# Shaping a nanobody against a Cohnella DUF4258 protein

A tryptophan, with its broad ring carried on a helix, is the landmark of our site. It belongs to the target, a DUF4258 domain-containing protein from Cohnella.

Here is the target: MELELIVRVTDHAYDQYCHRVGFIGRAELRNLMTSEIAGGNYHKEEQFLLVDGVWWVQEGDDNTMLLITCYGRSNFDIPKAIKWARRNNDRISL

And here is our starting nanobody: EVQLAESGGGLVEPGGSLRLSCAASGRISRGNLMGWGRQAPGKQRELVATIIGDLGPFYVDSVKGRFTISRDNAKNTVYLQMNSLKPEDTAVYYCNAMKFGSIYDSTESWGQGTQVTVSS

Here is the predicted structure of the unmutated complex.
């Protein structure tokens, strides 16, 4: 039996999605994300996840994916942008 | 925090050119992801061009070779040079800025928009 992936969304990530992408019920969002990820309709790079043009930060293990942050809808390379910005923020934020 | 004000929109014939400007009220750093989005009637707003630090610009396929994003840090300004304009480019164009504090937090700002109309 193949293990089912459990997708969870933090309060923060849910609020960011609603603010930046559009309102959706929490359960509906979880079901949508679970369906897209189970269907292979995603791009994952380290902790970054892209689903249907929406970028997320995720963490988890083999059976659980926790969506921690939602950057909103974007069609460009958010992971590269964030990595660059963090190096600058580290110098500024010391 | 950062307030963005776009200018340079207008009515132009197909094949024409426009240059959009985005003036920022606060200091924008090289670490801000700056961009231009557009929203055509009845459609979702989409980012079409972005620039951050030394990464070089990114463009969506529909505008590659025609649009050029640039920034002038001394003037705290971001530009979008639009050449070979098509009726399909008709939209309200918005300046966008995103500041990343950590991978778990970001601040996004949009300007009020400037209308670009391409019609014969």
């Amino acid at each position: 039996m193949e293990l089912e992936l459990i997708v969870r969304v933090t309060d923060h990530a849910y609020d960011q999605y609603c603010h930046r992408v559009g309102f959706i019920g929490r359960a509906e969002l979880r079901n949508l994300m679970t369906s897209e990820i189970a269907g292979g309709n995603y791009h994952k790079e380290e902790q970054f996840l892209l689903v249907d043009g929406v970028w997320w930060v995720q963490e988890g293990d083999d059976n659980t994916m926790l969506l921690i942050t939602c950057y909103g809808r974007s069609n460009f390379d958010i992971p590269k942008a964030i990595k660059w910005a963090r190096r600058n923020n580290d110098r500024i934020s010391l | 925090e950062v307030q963005l004000a776009e200018s340079g929109g207008g009515l132009v014939e197909p094949g024409g050119s426009l240059r959009l400007s985005c003036a920022a009220s606060g200091r924008i750093s090289r670490g801000n992801l700056m961009g231009w989005g557009r929203q055509a009637p009845g459609k979702q707003r989409e980012l079409v061009a972005t620039i951050i630090g030394d990464l070089g610009p990114f463009y969506v396929d529909s505008v590659k070779g025609r649009f050029t994003i640039s920034r002038d840090n001394a003037k705290n300004t971001v530009y979008l040079q639009m050449n070979s304009l098509k009726p399909e480019d008709t939209a309200v164009y918005y300046c966008n800025a995103m500041k990343f504090g950590s991978i778990y937090d970001s601040t996004e700002s949009w300007g009020q928009g400037t209308q670009v109309t391409v019609s014969s």

Every structure and outcome I describe is a computed prediction, plausible but untested by experiment. Numbering runs sequentially along each chain and follows no antibody scheme. Swaps are always in the binder, and each variant builds on the current lead, our best design so far.

## Around target Phe76 and Tyr71

We begin with p.Arg30Asp/p.Phe58Leu. Arg30 in CDR1 lies against our landmark, target Trp84, while Phe58 in CDR2 meets target Asn75 and Phe76. The pair is predicted to be unfavorable for binding. No reliable pose emerges, so I can't blame either swap alone.

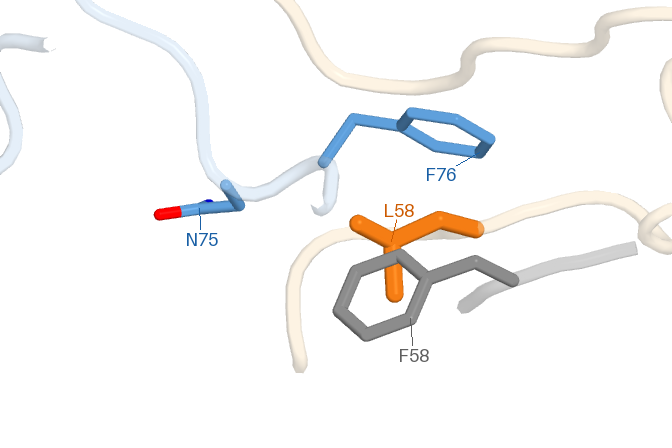
Here is p.Phe58Leu, with the old side chain gray, the new one orange, and target Asn75 and Phe76 blue. In every panel, a dashed line is a polar contact in that particular model; only those that persist from model to model count as bonds in the text.

Now take p.Phe100Ser/p.Ile103Arg, in CDR3. Phe100 rests on target Tyr71, Ala81 and Ile82; Ile103 touches target Gln47 and Ile82 and makes a backbone hydrogen bond to Tyr71. Compared with the current lead, these swaps produce far looser predicted binding. The variant can't be placed with confidence, perhaps because polar side chains suit this greasy patch poorly.

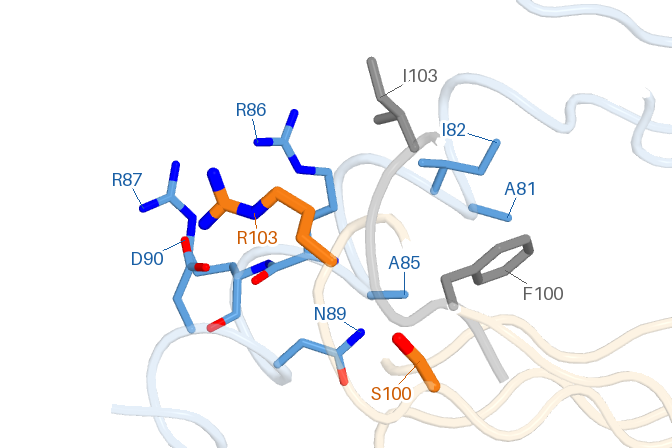
The p.Phe100Ser/p.Ile103Arg variant is laid onto the earlier pose, near target Ala81, Ile82 and Arg86.

With p.Thr50Asp, we replace a CDR2 threonine that leans on target Phe76. Modelled engagement of the target wanes. The pose is uncertain, but a carboxylate beside that ring would probably lose water and get little in return.

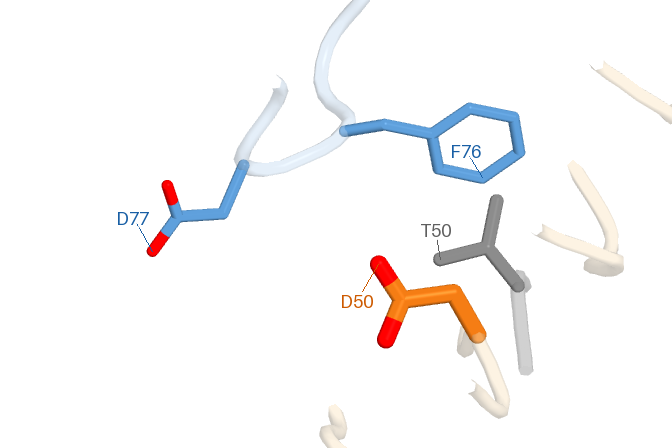
We see p.Thr50Asp beside target Phe76 and Asp77.

Consider p.Leu33Met/p.Thr107Ser, where Leu33 in CDR1 contacts target Phe76 and Thr107 in CDR3 grazes target Arg20. This pair tends to worsen predicted binding. Without a dependable structure, the cause stays open.

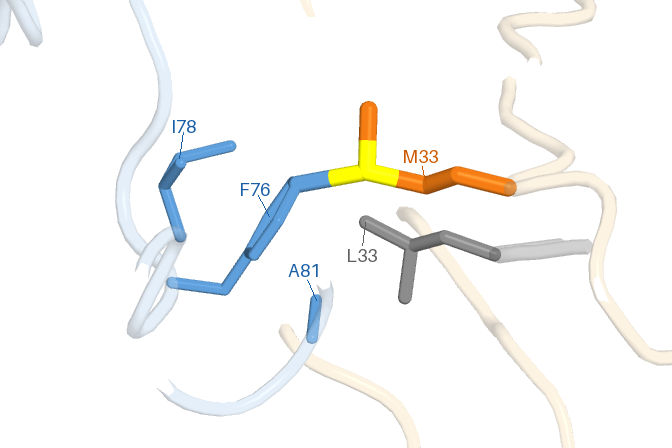
Target Phe76, Ile78 and Ala81 appear with p.Leu33Met.

Next we alter the binder by p.Ile103Leu, returning to the isoleucine beside target Gln47 and Ile82. Its predicted grip stays about as it was, so we keep isoleucine. Leucine trades target Ile82 for Phe48 and preserves the backbone bond to Tyr71, apparently an even exchange.

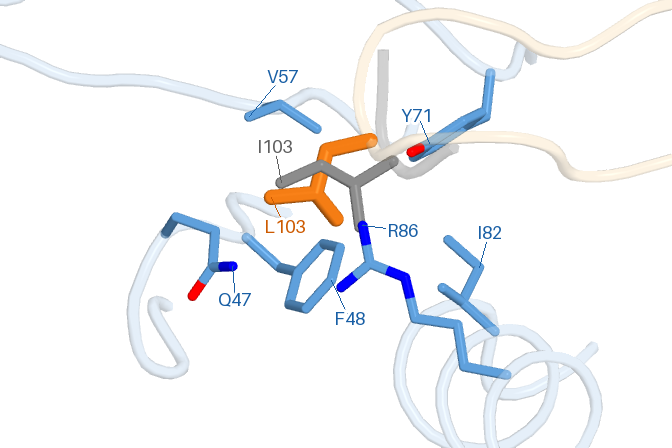
This is p.Ile103Leu among target Gln47, Phe48, Tyr71 and Ile82.

In p.Leu33Glu/p.Phe58Ile, both original residues touch target Phe76. As a result of these swaps, much predicted affinity is lost. We get no trustworthy pose. I suspect the charge beside a hydrophobic ring, though losing the binder's phenylalanine may matter too.

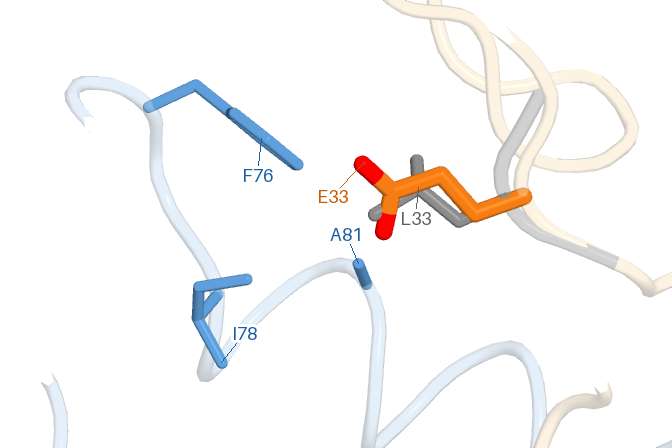
Overlaid on the earlier pose, p.Leu33Glu appears with target Phe76, Ile78 and Ala81.

## The Trp84 helix and the target's strands

We turn to p.Leu55Asp/p.Ser102Met. Leu55 in CDR2 sits against target Lys80 and Trp84, and Ser102 in CDR3 brushes target Tyr71. The combination is computed to be unfavorable for binding. Its geometry is unresolved, although aspartate would plausibly cover the tryptophan less well than leucine.

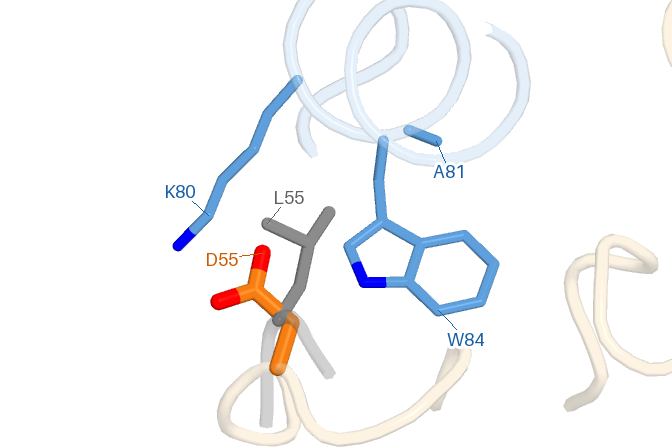
Here p.Leu55Asp is drawn with target Lys80, Ala81 and Trp84.

Next door, p.Gly56Pro replaces a glycine with no lasting target contact. Against the current lead, it produces tighter predicted binding, and we carry it forward. Proline only skims target Phe76, so contacts explain little. Its ring restricts the backbone and may steady CDR2 in a useful shape.

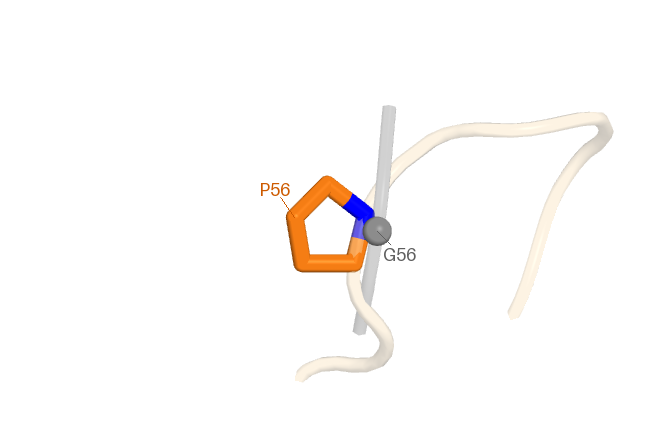
This view shows p.Gly56Pro, with no target residue near enough to draw.

What about p.Ser102Ile/p.Tyr104Asn? Ser102 lightly touches target Tyr71. Tyr104 nestles against the target's strand residues Val57 and Ile68, with backbone hydrogen bonds to His12 and Thr69. Predicted engagement wanes sharply, and no convincing pose remains. Asparagine probably can't fill the aromatic ring's space, but the isoleucine could also contribute.

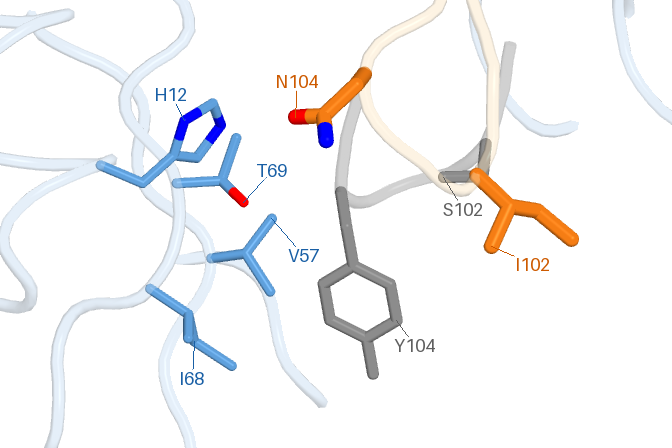
The p.Ser102Ile/p.Tyr104Asn variant is superimposed on the earlier pose, with target His12, Val57, Ile68 and Thr69.

Consider p.Arg30Tyr, at the arginine lying on target Trp84. It tends to leave predicted binding alone, and arginine stays. Tyrosine lies on the same ring, suggesting that either side chain offers adequate surface.

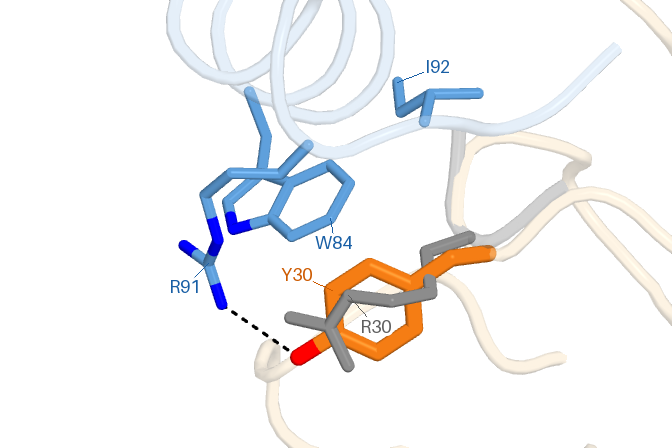
We see p.Arg30Tyr with target Trp84, Arg91 and Ile92.

## Target Arg20, the tail and the Asn75 loop

Now we alter CDR3 by p.Gly101Leu/p.Glu108Tyr. Gly101 has no steady partner, and Glu108 scarcely reaches target Arg20. The predicted grip is greatly tightened, and both swaps join the current lead.

Tyr108 now lies against target Arg20, while Leu101 brushes the target's tail, Ile92 to Leu94. Elsewhere, binder Thr50 gains packing against target Phe76, and binder Phe100 against target Ile78. An aromatic face suits arginine's flat, charged group, and replacing glycine may stiffen the loop, but we can't divide the credit.

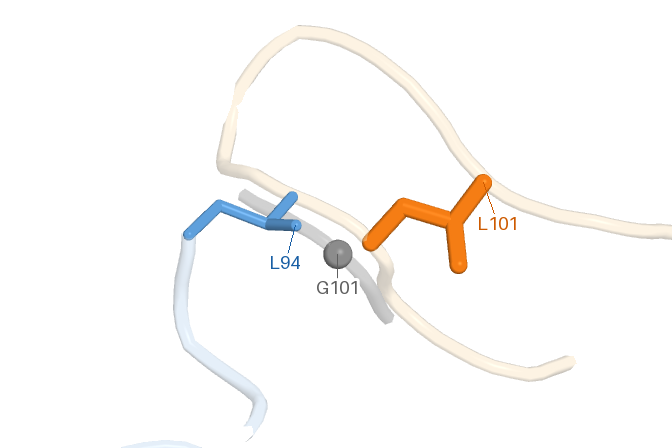
Here is p.Gly101Leu near target Leu94.

Our next variant, p.Phe58Gly/p.Tyr108Lys, replaces the ring on target Asn75 and Phe76 and the ring on target Arg20. As a result, a great deal of predicted affinity is lost. Both new residues make only glancing contacts, and binder Ser106 loses its packing against target Tyr71. Lysine near target Arg20 and Arg73 may well be repelled.

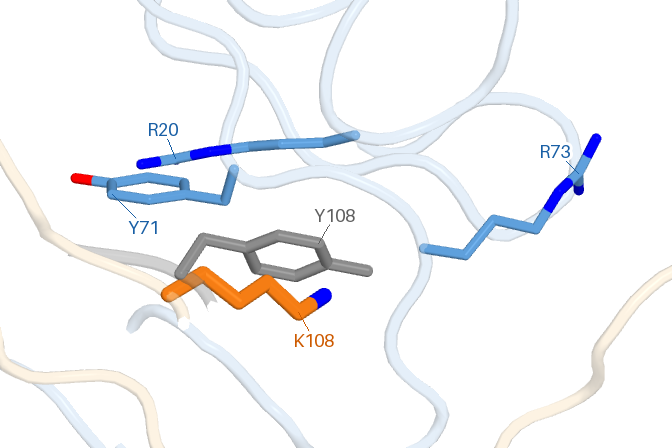
Target Arg20, Tyr71 and Arg73 are shown with p.Tyr108Lys.

In p.Phe58Gly/p.Met98Leu, we again remove the ring beside target Asn75 and Phe76, and also replace a CDR3 methionine resting on target Tyr71. This pairing is predicted to be favorable for binding, and we keep both swaps.

Gly58 makes a backbone hydrogen bond to target Asn75, while Leu98 just grazes target Arg20, Tyr71 and Ile78. That asparagine also gains a hydrogen bond with binder Thr50 and packing from framework Val60, though it loses its bond to binder Leu47. Binder Ser106 again comes off target Tyr71.

Glycine may make room for the target's loop to settle differently. The comparison also points toward lysine as the previous variant's problem, although neither variant isolates the glycine.

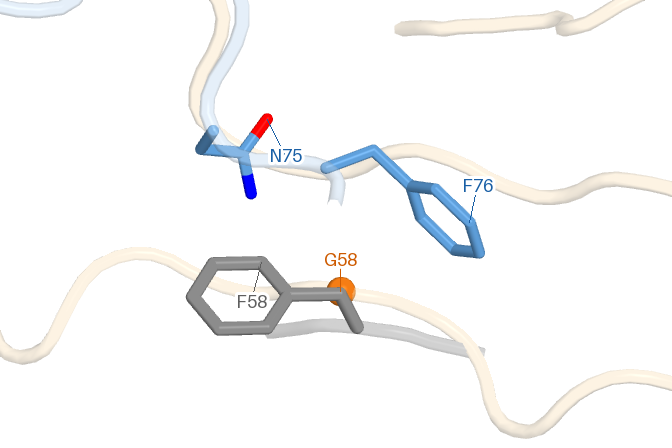
This is p.Phe58Gly beside target Asn75 and Phe76.

## Around target Gln47 and Trp84

Take p.Ile103Leu/p.Thr107Glu. In the current lead, Ile103 contacts target Gln47 and Leu94, with backbone bonds to Tyr71 and Ser93; Thr107 skims target Arg20. The swaps produce roughly equivalent predicted binding, and neither is kept.

Leucine exchanges target Gln47 for Phe48, and the Ser93 bond for one to Thr69. Binder Tyr104 adds a backbone bond to target Gln16. Glutamate still hardly reaches Arg20 on the target, which may be why the opposite charges bring no evident benefit.

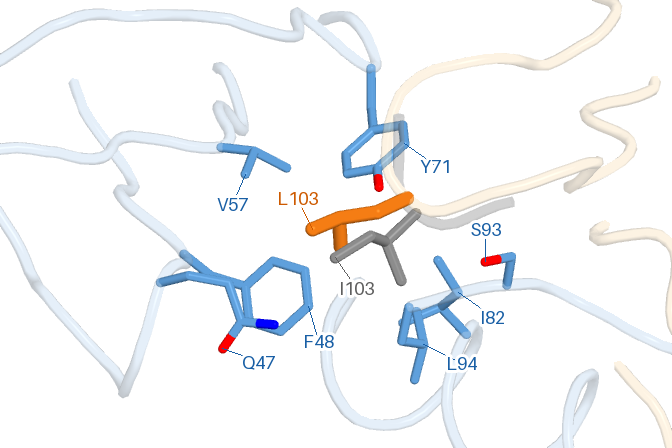
Here p.Ile103Leu appears with target Gln47, Phe48, Ser93 and Leu94.

With p.Leu55Glu, we change a leucine that now touches target Phe76, Lys80 and Trp84. Modelled engagement wanes steeply.

Glutamate keeps target Lys80 and Trp84 and even forms a salt bridge with Arg87, but the pose shifts. Binder positions 52 and 55 leave target Phe76, and binder Thr50 loses its bond to target Asn75. New contacts appear, including binder Asn96 against target Phe76. Apparently neither these nor the salt bridge repay the disruption of a hydrophobic cluster, a reading that also fits the earlier aspartate.

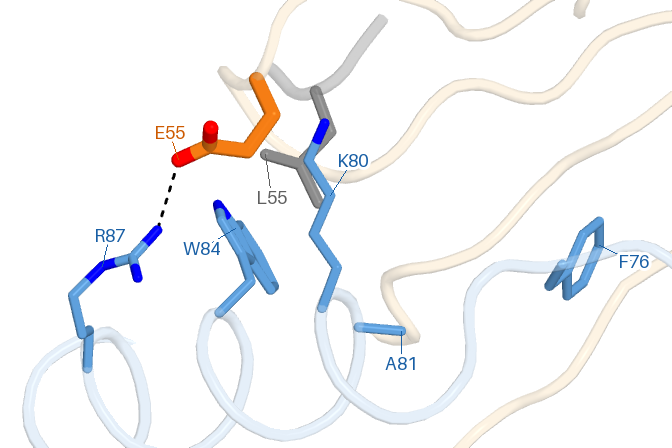
We see p.Leu55Glu with target Phe76, Lys80, Trp84 and Arg87.

Consider p.Gly31Ser/p.Ile103Leu. Gly31 in CDR1 brushes target Trp84 and Ala85, and Ile103 still meets target Gln47 and Leu94. The pair tends to leave predicted binding alone, so the current lead stands.

Serine settles against target Ala85, leucine adds target Phe48, Val57 and a backbone bond to Thr69, and binder Gln44 hydrogen-bonds to target Arg73. The contacts don't explain why these additions bring no gain.

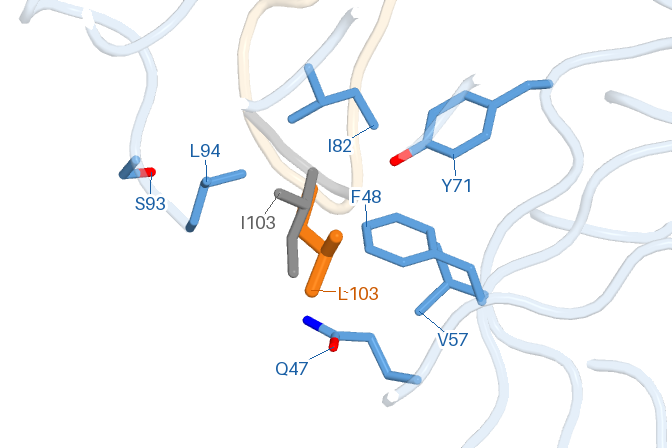
Target Gln47, Phe48, Val57 and Leu94 are drawn around p.Ile103Leu.

## The whole interface

Our best design carries p.Gly56Pro/p.Phe58Gly/p.Met98Leu/p.Gly101Leu/p.Glu108Tyr. It is predicted to bind far better than the start, with a confidently modelled interface.

Here is its sequence: EVQLAESGGGLVEPGGSLRLSCAASGRISRGNLMGWGRQAPGKQRELVATIIGDLPPGYVDSVKGRFTISRDNAKNTVYLQMNSLKPEDTAVYYCNALKFLSIYDSTYSWGQGTQVTVSS

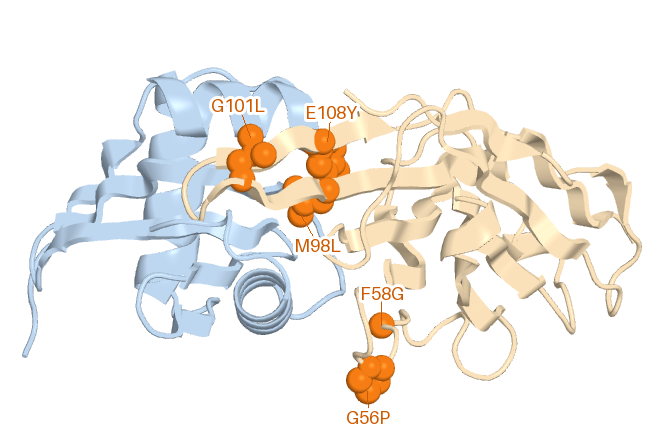
The final complex shows the target in pale blue and the binder in pale orange, with side chains changed from the start as orange spheres.

So what does this target want? Around its Phe76 and Trp84, the predictions favor an uncharged, largely hydrophobic cover of binder Leu33, Thr50, Ile52 and Leu55, with proline at 56. Binder position 30 accepts arginine or tyrosine. Beside target Asn75, they favor binder Gly58, at least together with Leu98.

In CDR3, they favor aromatic rings: Phe100 against target Tyr71 and the neighboring helix, Tyr104 against target Val57 and Ile68, and Tyr108, introduced with Leu101, against target Arg20. Binder position 103 takes isoleucine or leucine, and backbone hydrogen bonds at 103, 104 and 106 help hold the loop against the target.

The predictions argue against acidic residues at binder positions 50 and 55, even when a salt bridge is on offer. More tentatively, because the swaps came in pairs, they discourage acids at 30 and 33, positive charges at 103 and 108, and small polar replacements for the rings at 100 and 104.